# Shaping a minibinder against a Treponema denticola NlpC/P60 protein

The starting design is a 70-residue minibinder that lays a sheet of beta strands across helices of its target, an NlpC/P60 domain-containing protein from Treponema denticola.

Target sequence, possibly one domain of the protein: MNIQDLFKSIGDGGCLYLCYYYCACGFDFSYDKIIGAYEALLDYGNIKTNGYVLNGEAVIKQLGSNKKIIKGIPKEGEYIACYVYKDYTHFVVKNAATDKIIFNSMANSVCVIKGTEDKTRARYLE

Starting binder sequence: MKDYTVEKSYIDGGRSTLLIFKDKEGIVVFLVIIRKLPNGKYRMITFKNSKLQIKIFDTEEEVIEAIKKL

At the centre, binder Leu18, Ile20, Val28, Leu31, Ile33, Phe47 and Leu52 cover a largely hydrophobic patch around target Met1, Tyr31, Ile35 and Tyr38. Beside it, binder Ser9, Ser16, Arg35 and Arg43 meet an acidic stripe of target Asp32, Glu39 and Asp43.

All structures and outcomes here come from computing and comparing predicted interfaces, and none is measured. Each trial mutates the working design, meaning the best binder so far.

## The hydrophobic centre and its margins

Trial 1 changes leucine 31 to methionine, and the modelled interaction stays about the same. Methionine keeps leucine's packing against target Tyr31 and Ile35 but loses Met1. The more flexible chain offers no evident advantage, so leucine stays.

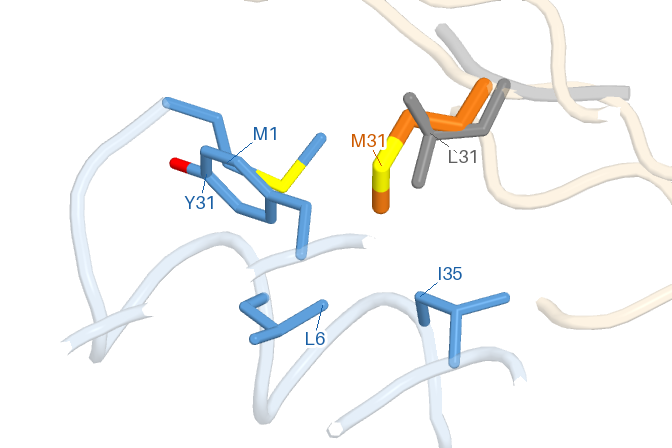
Leucine 31 (gray) to methionine (orange), with target Met1, Leu6, Tyr31 and Ile35 in blue. Here and below, any dashes link polar atoms that lie close in one sampled model; the text follows the consensus of the predictions, so the two can differ.

Trial 2, leucine 31 to valine, also leaves the modelled interaction essentially unchanged and is set aside. The shorter valine reaches only target Ile35, while binder Leu18 picks up target Ile35 and binder Phe47 picks up target Leu6. Neighbours seem able to compensate for a smaller residue here.

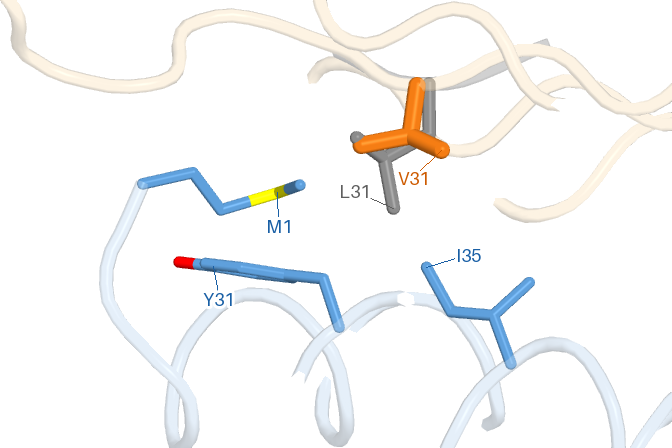
Leucine 31 to valine, beside target Met1, Tyr31 and Ile35.

In trial 3, isoleucine 54 to leucine makes no appreciable difference to the modelled interaction. This fifth-strand position goes from grazing target Thr49 to grazing Leu42, so it probably lies too far out to matter much. Isoleucine remains.

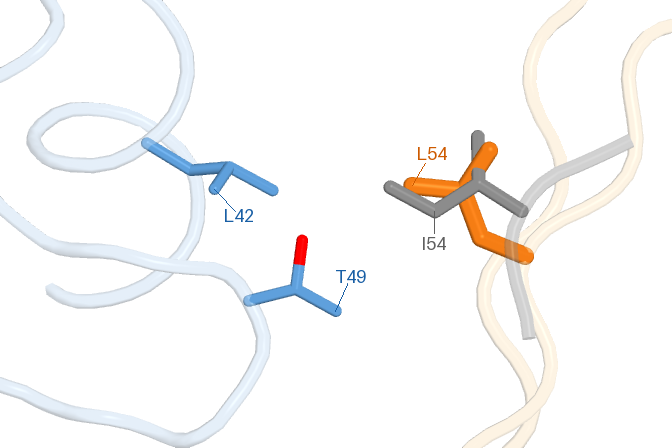
Isoleucine 54 to leucine, near target Leu42 and Thr49.

Trial 4 combines lysine 2 to serine, valine 28 to alanine and leucine 31 to alanine, and the modelled interaction gets stronger. Binder Ala28, in a loop, keeps valine's packing against target Met1 and Tyr31 and adds a backbone-to-backbone hydrogen bond with Met1. Binder Ala31 only brushes the target, while Leu18 and Phe47 gain the same contacts as in trial 2. Position 2 has no consistent contact before or after.

Smaller side chains may let the sheet settle closer, though no single mutation can take the credit. All three enter the working design.

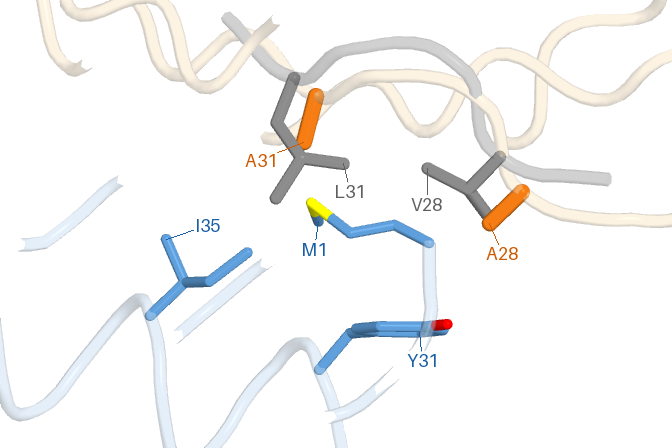
Valine 28 to alanine and leucine 31 to alanine, with target Met1, Tyr31 and Ile35.

## Across the sheet to the acidic stripe

Trial 5 changes serine 16 to asparagine, alanine 31 to glycine and serine 50 to arginine. The modelled interaction gets much weaker, and the set is dropped. Previously, binder Ser16 hydrogen-bonds to target Glu39, Ala31 skims target Met1 and Ile35, and Ser50 rests on target Lys8. The variant cannot be placed reliably, so explanations are tentative: arginine may repel that lysine, and glycine may loosen its strand.

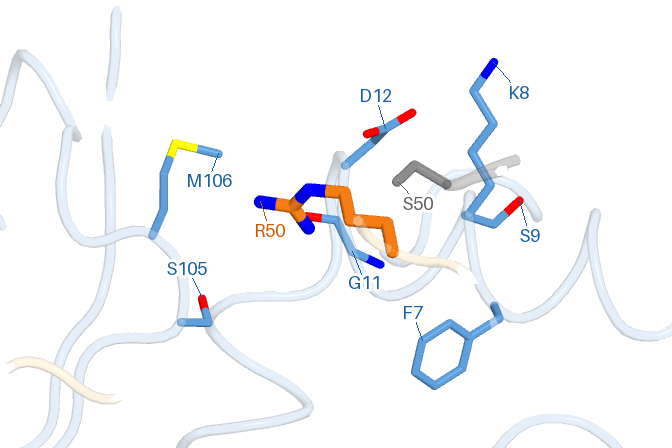
Serine 50 to arginine, with target residues including Phe7, Lys8 and Ser9.

With isoleucine 11 to lysine, isoleucine 20 to threonine and phenylalanine 47 to isoleucine, trial 6 sharply weakens the modelled interaction. In the working design, Ile11 lies against target Asp32 and Gly36, Ile20 against target Tyr31, and Phe47 against target Leu6, Ser9, Ile35 and Tyr38. No dependable arrangement emerges for the variant, but reduced hydrophobic cover is a plausible cause. The variant is discarded.

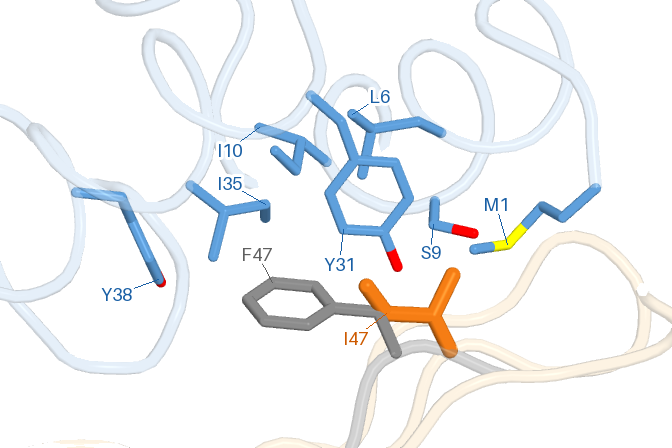
Phenylalanine 47 to isoleucine, with target residues including Leu6, Ser9, Ile35 and Tyr38.

Trial 7 pairs isoleucine 11 to lysine with lysine 51 to alanine, and the modelled interaction becomes much stronger. Binder Lys11 preserves the packing on target Asp32 and Gly36 and adds a salt bridge to Asp32, as suits a hydrocarbon stem with a charged tip. Next door, binder Asp12 now rests against target Ala40 and Tyr44 and hydrogen-bonds to the tyrosine. Position 51 keeps its backbone hydrogen bond to target Ser9, while Ala28 stops packing against target Met1.

Both mutations are carried forward. The contacts suggest a role for Lys11, although it is not tested alone, and its presence here points to the other two mutations as the likelier trouble in trial 6.

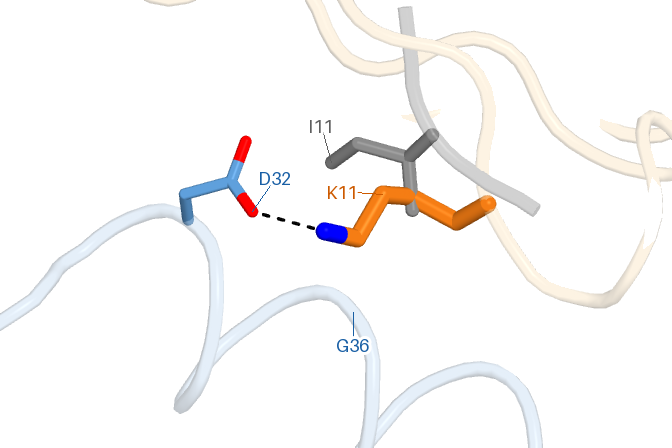
Isoleucine 11 to lysine, beside target Asp32 and Gly36.

Trial 8 introduces aspartate 12 to arginine, alanine 31 to glutamate and phenylalanine 47 to tyrosine, giving a far weaker modelled interaction. The variant has no trustworthy placement. It replaces the aspartate that bonds to target Tyr44 and brings a charge and a hydroxyl toward target Ile35, where burying polar groups could be costly. None of the three is kept.

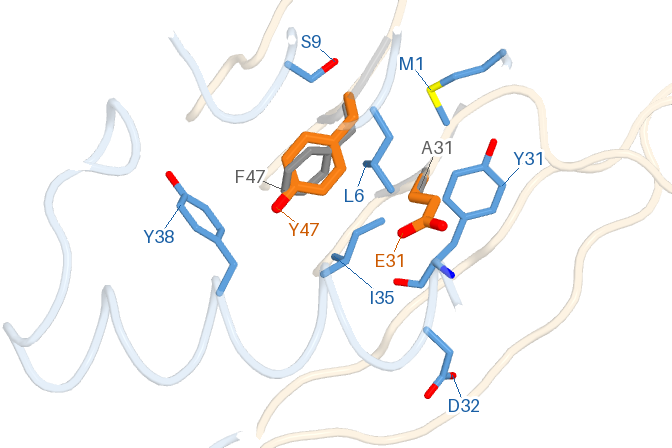
Phenylalanine 47 to tyrosine and alanine 31 to glutamate, overlaid on the working design's pose near target Met1, Tyr31, Ile35 and Tyr38.

## The fifth strand and the target's loops

In trial 9, leucine 52 to lysine strengthens the modelled interaction. Leucine simply leans on target Tyr38. Lysine keeps that contact and adds hydrogen bonds to Tyr38 and to the backbone of target Ser9, Ile10 and Thr49. Backbone carbonyls are good partners for its ammonium group, which probably explains the gain. Nearby, binder Ser50 gains contact with target Asp5, and Ala51 loses its bond to target Ser9. Lys52 joins the working design.

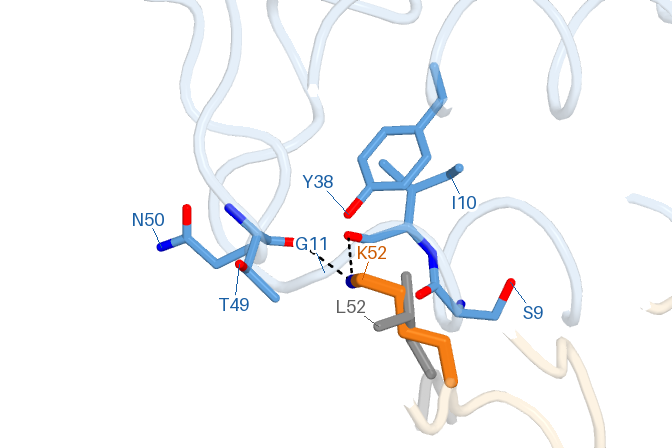
Leucine 52 to lysine, with target residues including Ser9, Ile10, Tyr38 and Thr49.

Trial 10 tries leucine 37 to isoleucine with alanine 51 to phenylalanine, and the modelled interaction holds level. Position 37 loses a faint contact with target Asp43, while the ring at 51 only grazes target Ser9, as alanine does. Both side chains appear peripheral, and neither mutation is adopted.

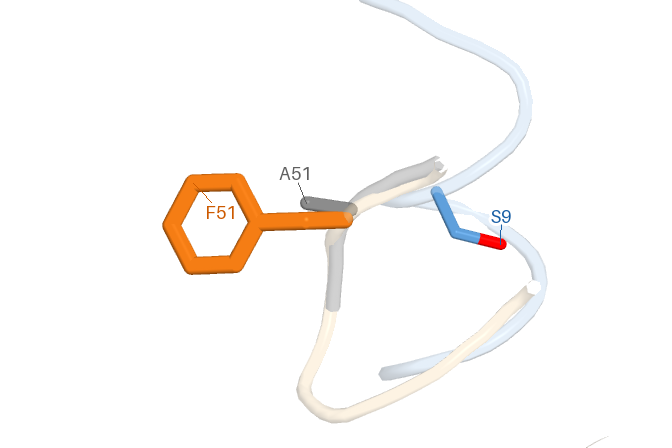
Alanine 51 to phenylalanine, beside target Ser9.

## Around target Met1 and Tyr31

Isoleucine 27 to valine and alanine 28 to serine, in trial 11, leave the modelled interaction much as it is. Binder Val27 gives up a marginal contact with target Met1, and Ser28 reproduces alanine's backbone bond to target Met1 and its packing on Tyr31. These conservative mutations are not retained.

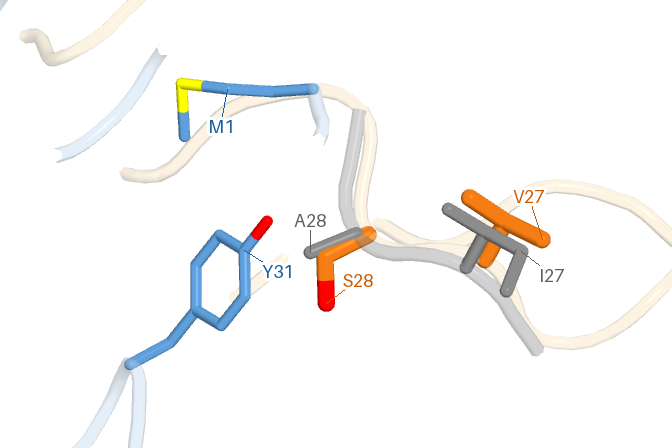
Alanine 28 to serine and isoleucine 27 to valine, near target Met1 and Tyr31.

Trial 12 changes isoleucine 20 to phenylalanine and arginine 43 to lysine, with no clear effect on the modelled interaction. The ring adds target Ile35 to existing contacts with Tyr31 and Asp32, but binder Ala28 comes off Tyr31, perhaps offsetting the gain. Binder Lys43 maintains arginine's salt bridges to target Glu39 and Asp43, suggesting that either positive residue serves. The working design stands.

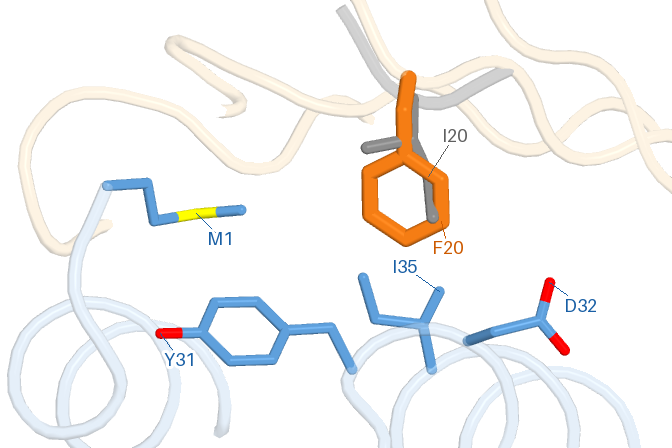
Isoleucine 20 to phenylalanine, with target Met1, Tyr31, Asp32 and Ile35.

After alanine 28 to glutamate in trial 13, the modelled interaction is about as strong as before. Glutamate still lies against target Tyr31 but lacks the backbone bond to Met1, so that bond looks dispensable at this stage. Alanine stays.

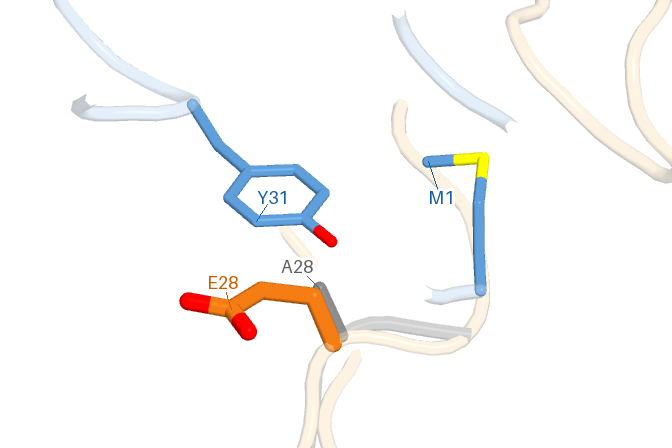
Alanine 28 to glutamate, beside target Met1 and Tyr31.

Trial 14, leucine 18 to alanine with phenylalanine 30 to glutamine, scarcely alters the modelled interaction and is not carried forward. Binder Ala18 largely withdraws from target Asp32 and Ile35, and position 30 remains at the fringe of target Met1. New packing by binder Ala31 and Phe47 may compensate. Binder Lys52 also loses its hydrogen bond to target Tyr38 without evident cost.

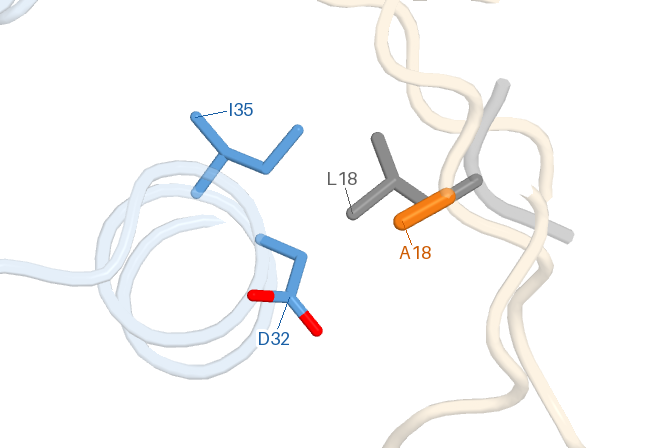
Leucine 18 to alanine, near target Asp32 and Ile35.

## The polar flanks

Trial 15 brings together aspartate 3 to asparagine, serine 16 to lysine and serine 50 to methionine, and the modelled interaction weakens greatly. Position 3 stays clear of the target. Binder Lys16 trades serine's hydrogen bond to target Glu39 for salt bridges with Glu39 and Asp43. However, binder Met50 loses serine's hydrogen bond to target Asp5, and binder Asp12 comes away from target Ala40 and Tyr44. These losses may outweigh the new charge pairs, and the set is rejected.

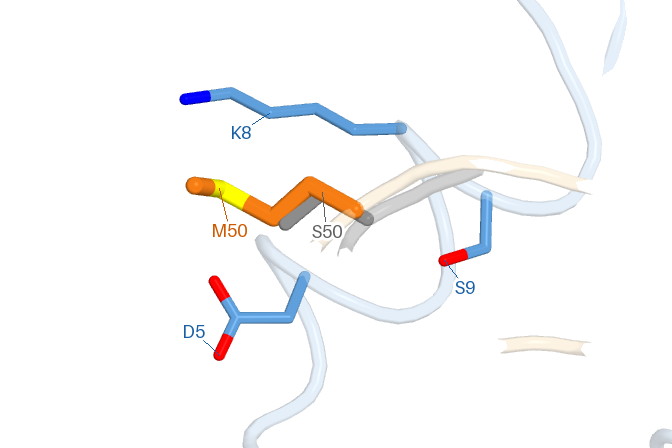
Serine 50 to methionine, with target Asp5, Lys8 and Ser9.

In trial 16, arginine 35 to tyrosine, arginine 43 to glutamate and lysine 52 to arginine make the modelled interaction far weaker. Positions 35 and 43 both lose their salt bridges to target Glu39 and Asp43. The binder shifts, its Ser9 and Lys11 losing their bonds to target Asp32, although Arg52 still reaches the target backbone. Lost charge complementarity is the likeliest cause, and the mutations are discarded.

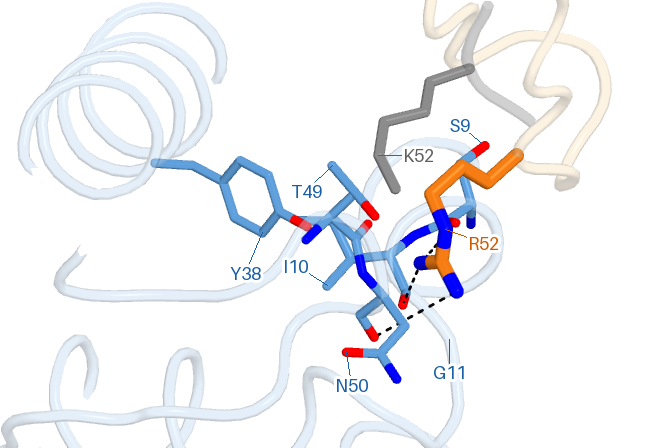
Lysine 52 to arginine, with target residues including Ser9, Ile10, Thr49 and Asn50.

Trial 17 changes arginine 43 to leucine and serine 50 to glutamine, and a much weaker modelled interaction results. The variant finds no reliable position. Leucine cannot form salt bridges to target Glu39 and Asp43, and glutamine may fit poorly where serine meets target Asp5 and Lys8. Either could be responsible, and neither is kept.

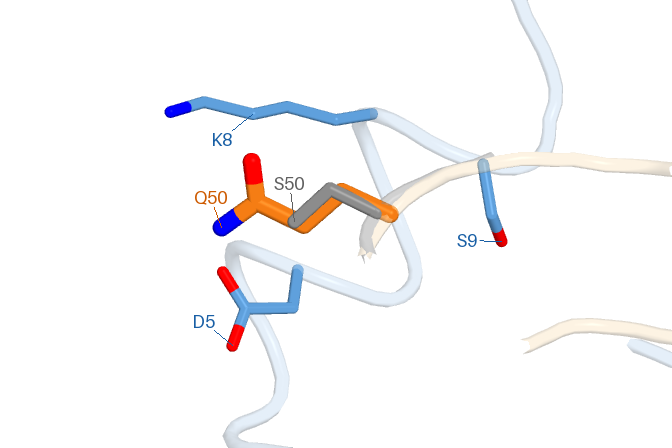
Serine 50 to glutamine, overlaid on the working design's pose beside target Asp5, Lys8 and Ser9.

## The whole interface

The best design comes from trial 9 and carries Ser2, Lys11, Ala28, Ala31, Ala51 and Lys52. Its interface is confidently predicted, and its modelled interaction is much stronger than the starting design's.

Final binder sequence: MSDYTVEKSYKDGGRSTLLIFKDKEGIAVFAVIIRKLPNGKYRMITFKNSAKQIKIFDTEEEVIEAIKKL

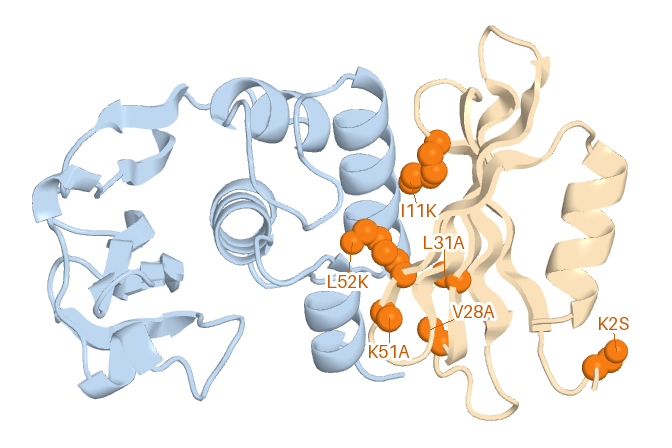
The final complex, with the target pale blue, the binder pale orange and side chains that differ from the start as orange spheres.

The predictions favor a hydrophobic centre with well-placed polar groups around it. Binder Ile20, Ile33 and Phe47 cover the target's Tyr31, Ile35 and Tyr38 patch, while small residues suffice at 28 and 31, and apparently at 18. Positive side chains at binder 11, 35 and 43 match the acidic stripe, supported by Ser9 and Ser16, and binder Asp12 reaches target Tyr44. Lysine at 52, donating hydrogen bonds to the target backbone, is the only gain traced to a single mutation.

The predictions disfavor variants that remove the positive charge at binder 43, enlarge Ser16 or Ser50, replace Asp12, Arg35 or Phe47, or put glycine or glutamate at 31. Each of these changes is tried only alongside others, so its individual cost remains uncertain.